The binder covers a largely hydrophobic patch of helix surface, along with the strand beside it, on a DNA repair protein from Pedobacter sp. BAL39. All structures and effects on binding here are a prediction model's best guesses, not measured results.

The target sequence, possibly one domain of the protein: MNIGDKFYKIPEIKLMYNPRVKASDRPKVGNAKETYKIFIQDWNRHKIYLIEQFKILLIDKRMSVLGIVTIGSGGLDGVYVDPKMVFAPAIISGASAIVLAHNHPSGEVTPSPADIKLTNDLVTLGEILHVKVLDHLIVTRGHYFSFIDNQLIKY

The starting design, a 69-residue minibinder: MSIEELFEEFAEYVRRNYSPEKAKVLIDAYRPVLVDAYVTEDEDGNELIVLEVEMPGGIEEVIVPRSLR

Predicted structure:
């Protein structure tokens, strides 16, 4: 139903530079390499070497990309990932799944113990909230580490 | 109407329209980062609540119907 038909309005979050696009025109993803390409296209080429950022890719039930949200960015207080800030955009956008990504400015893609713990906590919360965490990528401009491909997330 | 009063309307909307777990996430996530709130209308005159929230990537707008049932 078109929203201009005087019926109900749907909750939304404005995803910058991503106006609503027909479902048939949205990118689809099915593996880590495809999600990496979407993330790296969005990632600021200069900041990827300078600051840590944590982002999520919002995905619908058809595996189409709804948008990307930055959840954490380096600054005076450092980078902290608050689980509420991960899941609120997913819930309000109607996403059924998300992919997590972050960079290490050093270019190292090996996950830290903190990365692993955070990922496990988010997977558990995602099960409770019906927003599946499909993967976690640690990205550089030339390559990535996938938690799924390295058996650090098990479904 | 104050920013705080509009946020409480948003909170009531999400409690009615989401599971308790999801409503709690939405309320607890957006309350501390709320920087502004206002009412606007769509082209049919239906009122919408707009929250402006400070996300790490910049200000985002969260928009819900004011009278959706």
């Amino acid at each position: 139903m078109n929203i201009g038909d005087k019926f109900y309005k749907i909750p939304e979050i404005k995803l910058m530079y991503n106006p609503r696009v027909k479902a048939s025109d949205r990118p689809k993803v099915g593996n880590a390499k495809e999600t990496y390409k979407i993330f790296i296209q969005d990632w600021n080429r200069h900041k990827i070497y300078l600051i840590e950022q944590f982002k999520i890719l919002l995905i619908d039930k058809r595996m189409s990309v709804l948008g990307i949200v930055t959840i954490g960015s380096g600054g005076l207080d450092g980078v902290y990932v608050d689980p509420k800030m991960v899941f609120a955009p997913a819930i309000i956008s109607g996403a059924s799944a998300i992919v997590l990504a972050h960079n290490h400015p050093s270019g190292e893609v090996t996950p830290s113990p903190a990365d692993i713990k955070l990922t496990n906590d988010l997977v558990t919360l995602g099960e409770i909230l019906h927003v599946k965490v499909l993967d976690h990528l640690i990205v550089t401009r030339g390559h990535y580490f996938s938690f799924i491909d390295n058996q650090l997330i098990k479904y | 109407m104050s920013i705080e009063e509009l946020f409480e309307e948003f909170a009531e909307y999400v409690r009615r329209n989401y599971s308790p777990e999801k409503a709690k996430v939405l309320i607890d996530a957006y309350r501390p980062v709320l920087v502004d709130a206002y009412v606007t209308e769509d082209e049919d005159g239906n009122e919408l609540i707009v929250l402006e929230v400070e996300m790490p990537g910049g200000i985002e707008e969260v928009i819900v119907p004011r009278s959706l049932r």

Each design is made from the parent sequence, meaning the best one so far, and is compared with it. Residues belong to the binder unless marked as the target's.

Would Leu48Val+Gly57His likely compromise the binder's hold on the target?

Prediction: Yes, likely by a wide margin. Loop residue Gly57 only grazes target Thr70, whereas histidine rests against it and hydrogen-bonds to its backbone, and the binder shifts position. Residue 48, in the second strand, has no lasting target contact either way. The new bond may come at the expense of the overall fit, though either mutation could be responsible.

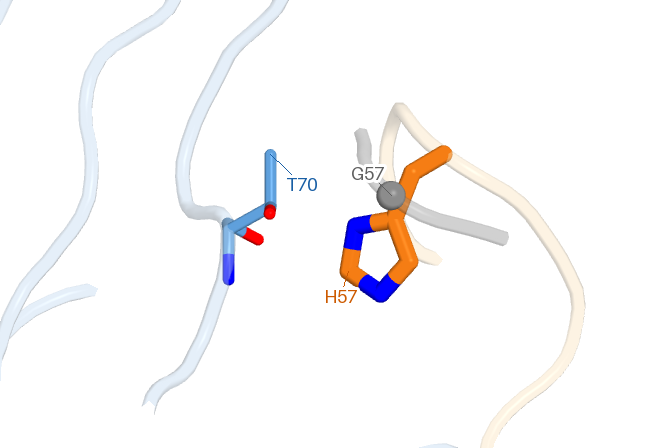
Gly57His beside target Thr70, with the old side chain in gray, the new one in orange and the target in blue. Dashes in these pictures mark polar contacts in a single prediction; the text follows the consensus of the predictions, so the two can differ.

What happens to binding if we go with Asp44Glu+Leu68Ala?

Prediction: Nothing really; it is roughly unchanged. Loop residues Asp44 and Leu68 lose faint contacts with target Gly4 and Lys9, respectively, which apparently contribute little. The parent sequence stays.

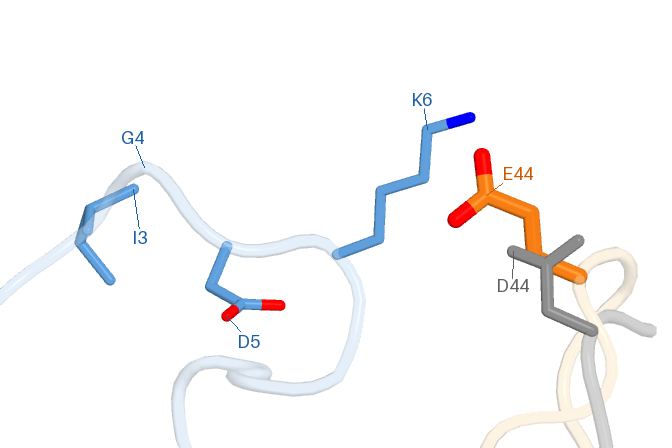
Asp44Glu near target Ile3, Gly4, Asp5 and Lys6.

Does Lys22Leu+Asp44Met cost us anything in binding to the target?

Prediction: Yes, much of the expected binding is lost. In the parent sequence, Lys22 on the second helix lies against target Ile91 and Leu129, while Asp44 just brushes target Gly4. The mutant cannot be placed reliably, so its contacts are unknown. With more contact to lose, position 22 is the likelier cause.

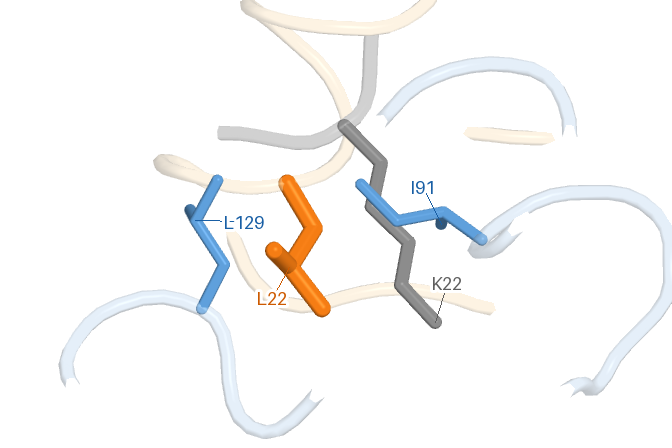
Lys22Leu with target Ile91 and Leu129.

Does Leu26Tyr+Ala29Trp compromise binding relative to the parent sequence?

Prediction: Yes, severely. Both sites are on the second helix, where Leu26 meets target Ala88, Ile91 and Ile92, and Ala29 meets target Lys84. No dependable bound arrangement emerges for the mutant. Two large rings plausibly overcrowd this close-fitting face, but their effects cannot be separated.

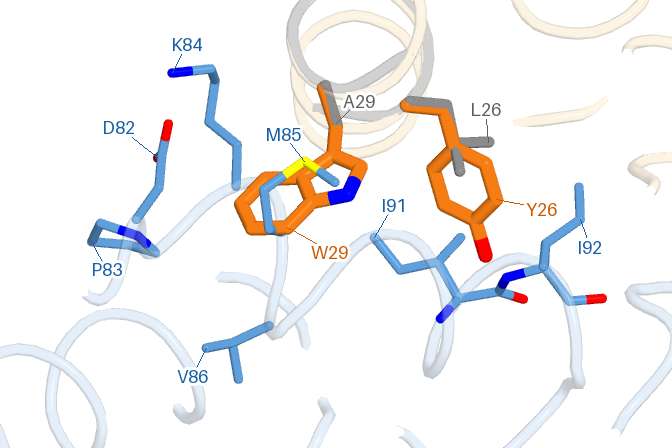
Leu26Tyr+Ala29Trp laid onto the parent's pose, near target Lys84, Met85, Ile91 and Ile92.

Would Glu21Gln+Tyr30Thr likely loosen the binder's hold?

Prediction: Yes, probably a great deal. On the parent's second helix, Glu21 skims target Leu129 and Tyr30 sits against target Ala88. Where the mutant docks is uncertain. Short, branched threonine may fail to fill the ring's space and is less suited to a helix, although Glu21Gln could also contribute.

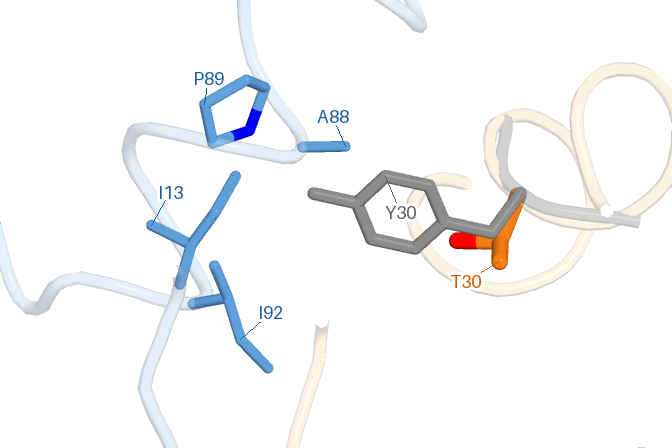
Tyr30Thr laid onto the parent's pose, among target Ile13, Ala88, Pro89 and Ile92.

What happens to binding with Lys22Leu alone?

Prediction: Binding gets much weaker. Again the binder finds no convincing placement, so this mutation is damaging even without Asp44Met. Lysine's long carbon chain can lie across target Ile91 and Leu129 while its charge stays in water. Leucine, though more hydrophobic, probably lacks that reach and flexibility.

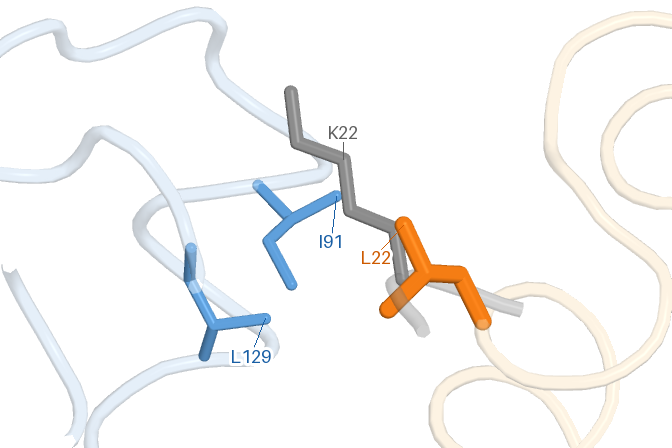
Lys22Leu next to target Ile91 and Leu129.

Does Lys22Ile+Val25His cost us any binding?

Prediction: Yes, a large loss is expected. Besides replacing Lys22, this design alters Val25, which nestles among target Phe87, Ala88, Ile91 and Leu129 from the second helix. The new contacts cannot be modelled with confidence. Isoleucine may share leucine's shortcomings, and larger, polar histidine seems ill suited to valine's greasy niche.

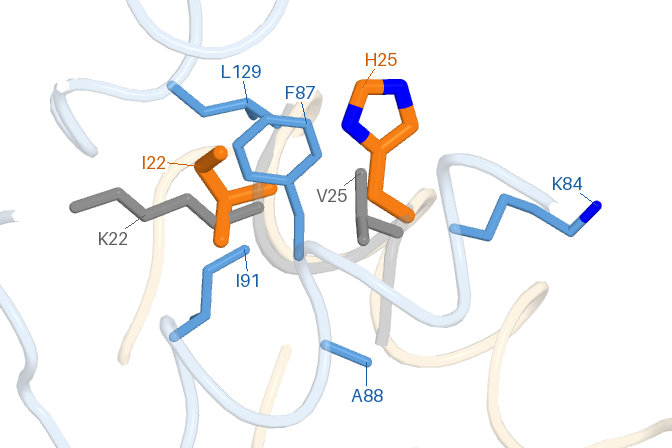
Lys22Ile+Val25His laid onto the parent's pose, facing target Phe87, Ala88, Ile91 and Leu129.

Does Pro56Ala compromise binding relative to the parent sequence?

Prediction: No, it is an improvement. Proline in this loop contacts target Ile71 and Gly72; alanine keeps both and adds target Thr70. Removing the rigid ring may let the loop settle along the target's strand. Pro56Ala joins the parent sequence.

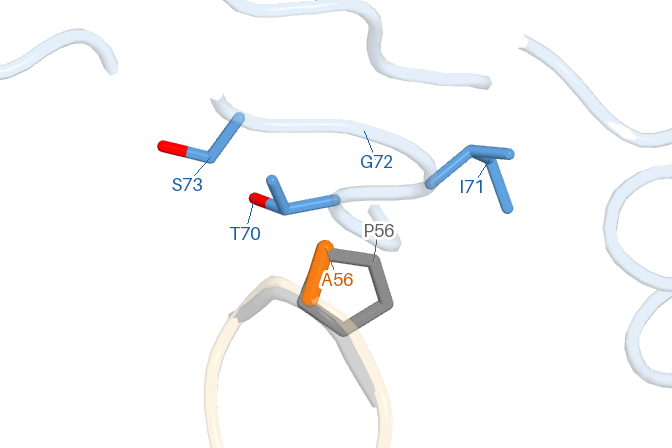
Pro56Ala along target Thr70, Ile71, Gly72 and Ser73.

Would Glu21Asp+Ala56Arg likely compromise the hold on the target?

Prediction: Yes, likely weakening it sharply. Arg56 keeps target Gly72 but loses target Thr70 and Ile71. Asp21, like the glutamate before it, makes only glancing contact, now with target Ile128 as well as Leu129. A long, charged side chain may fit poorly against the strand, though neither mutation is tested alone.

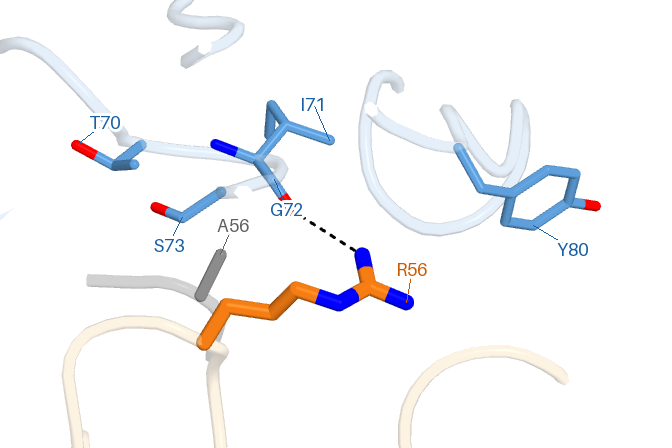
Ala56Arg with target Thr70, Ile71, Gly72, Ser73 and Tyr80.

What happens to binding if we choose Ala56Tyr?

Prediction: Binding gets far weaker. Tyrosine keeps target Ile71, trades target Thr70 and Gly72 for Val69, Met85 and Pro89, and hydrogen-bonds to the backbone of target Met85. Elsewhere Pro65 gains target Ile10, but Val25 loses target Ala88 and Val62 loses target Ile92. Accommodating the ring seems to disturb hydrophobic packing worth more than the new contacts.

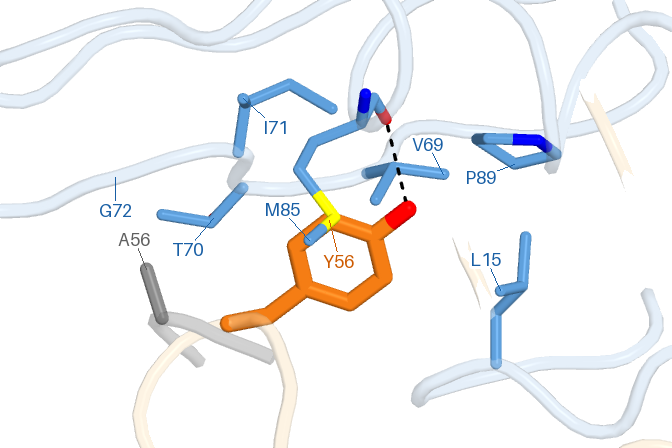
Ala56Tyr among target Val69, Ile71, Met85 and Pro89.

Does Phe10Met+Gly57Ala cost us anything in binding?

Prediction: Yes, binding drops. In the first helix, Met10 loses phenylalanine's light touch on target Ile92, while Ala57 meets target Thr70 more fully than glycine does. The binder shifts: Val62 exchanges target Ile13 for Leu15, Tyr13 leaves target Pro11, and Glu61 loses its backbone hydrogen bond to target Lys14. Both Gly57 replacements accompany a shift, hinting that the loop needs glycine's flexibility, but each comes with a second mutation.

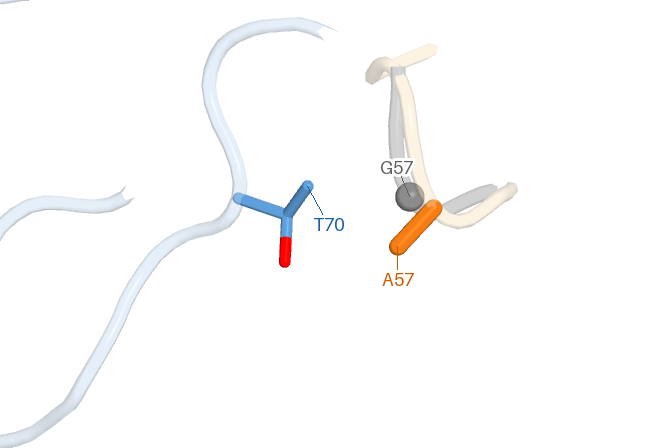
Gly57Ala beside target Thr70.

Does Tyr30Phe+Glu60Met compromise binding compared with the parent sequence?

Prediction: No, computed binding improves. Phe30 retains the contact with target Ala88, and residue 60, in the third strand, moves from target Ile13 to Met16. Shedding a hydroxyl and a charge plausibly suits these nonpolar surroundings, though the credit cannot be divided. The gain comes despite Tyr13 losing target Pro11, Ala56 losing target Ile71, and Glu61 losing its backbone bond to target Lys14. Both mutations are carried forward.

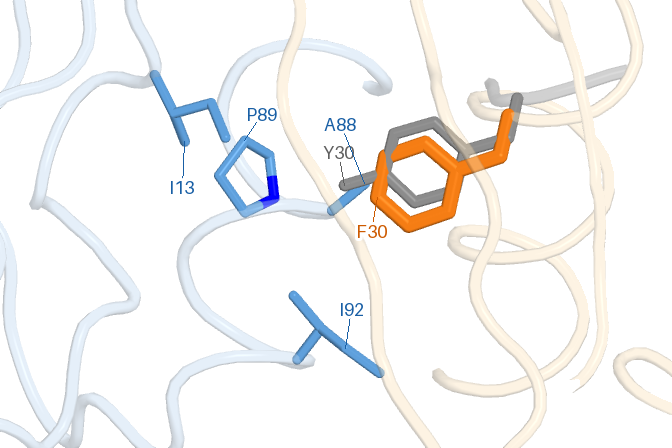
Tyr30Phe with target Ile13, Ala88, Pro89 and Ile92.

Would Tyr38Leu likely compromise the binder's hold?

Prediction: Unlikely; the hold probably stays about the same. Neither side chain at this first-strand position consistently touches the target, which may explain the tolerance. The parent sequence keeps tyrosine.

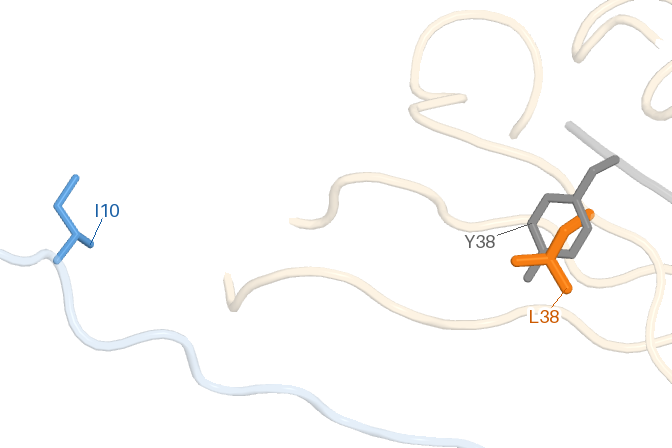
Tyr38Leu shown with target Ile10.

What happens to binding if we go with Glu52Asp+Ile59Leu?

Prediction: It is roughly unchanged. Residue 52, in the second strand, stays off the interface, and residue 59, in the third, gives up only marginal contacts with target Glu12, Ile13 and Lys14. Neither conservative mutation is kept.

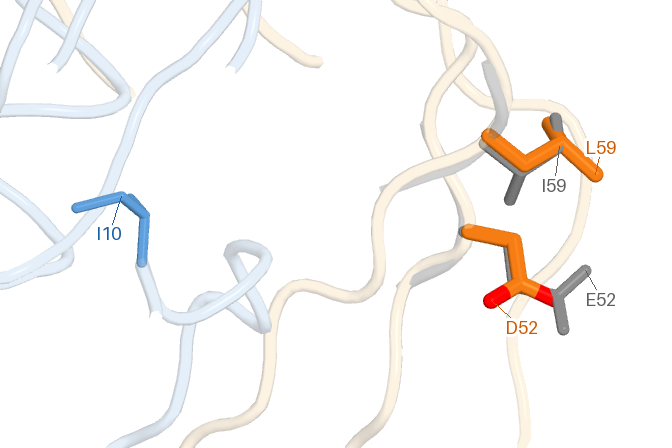
Glu52Asp+Ile59Leu shown with target Ile10.

Does Glu21Leu+Ile63Glu cost us anything in binding to the target?

Prediction: No, it gains binding. Leu21 settles against target Leu129, which glutamate hardly reaches, and Phe30 picks up target Ile92. Residue 63, in the third strand, has no stable contact before or after. The leucine pairing is the more visible explanation, but an indirect effect of Glu63 remains possible. Both mutations enter the parent sequence.

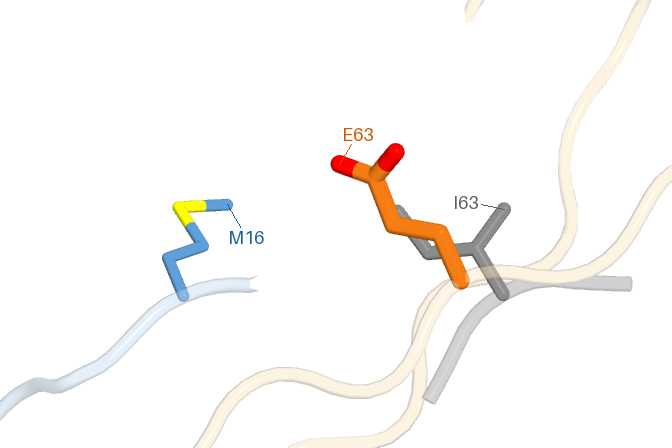
Ile63Glu shown with target Met16.

Does Phe30Ile+Glu61His compromise binding relative to the parent sequence?

Prediction: Yes, heavily. Ile30 loses target Ala88 and only brushes target Ile92. His61, in the third strand, grazes target Lys14 and Leu15, where glutamate has no persistent contact. The binder moves, and Phe10 loses target Ile92. Like the Tyr30Thr design, this suggests that position 30 needs a ring, though neither isolates the effect.

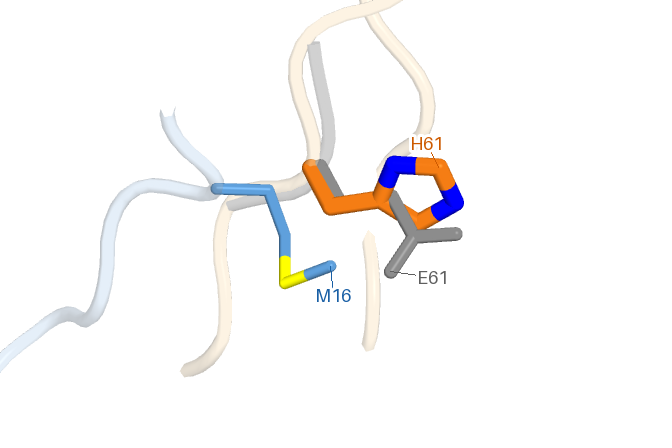
Glu61His near target Met16, with the parent laid onto the new pose.

Would Leu21Phe likely loosen the hold on the target?

Prediction: Yes, it would probably weaken. Phenylalanine keeps target Leu129 and adds target Ile128, so the contacts do not explain the decline. Leucine stays.

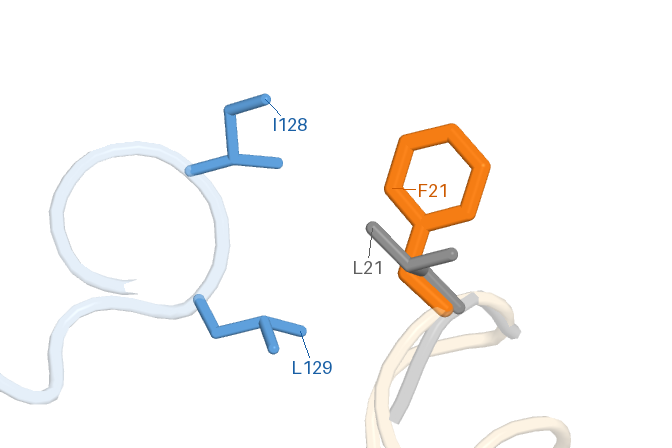
Leu21Phe against target Ile128 and Leu129.

The best design overall carries Glu21Leu+Tyr30Phe+Pro56Ala+Glu60Met+Ile63Glu. Its interface is modelled with confidence, and it is predicted to bind far better than the starting design.

Its sequence: MSIEELFEEFAEYVRRNYSPLKAKVLIDAFRPVLVDAYVTEDEDGNELIVLEVEMAGGIMEVEVPRSLR

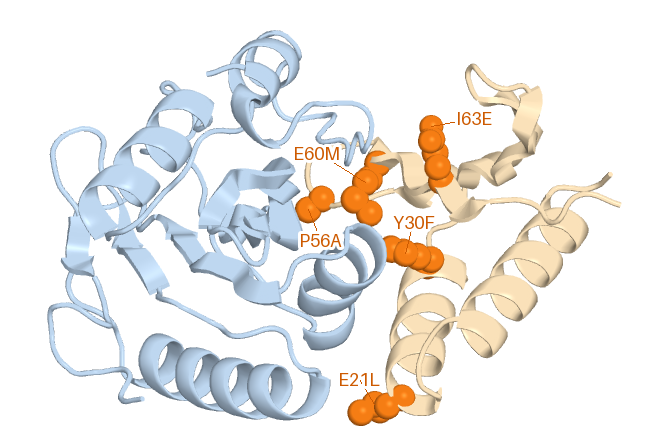
The final complex, with the target in pale blue, the binder in pale orange and side chains that differ from the start as orange spheres.

The predictions favor a binder whose second helix fits closely over target Phe87, Ala88, Ile91, Ile92 and Leu129. That means moderate aliphatic side chains at Leu21, Val25 and Leu26, the long chain of Lys22, and probably an aromatic ring at 30. Asp28 and Ala29 rest against target Lys84. Around this helix, Tyr18 covers target Ile91, Phe10 and Val62 cover target Ile92, Met55 meets target Met85, and Met60 ends up against target Pro89. Beside the target's strand, the predictions prefer small loop residues: alanine at 56 and probably glycine at 57.

They disfavor leucine at 22, phenylalanine at 21 and bulk at 56. Paired mutations also caution against histidine at 25, large rings at 26 and 29, and short, branched residues at 30. Extra contacts or hydrogen bonds are not expected to help when they come at the price of the central hydrophobic packing.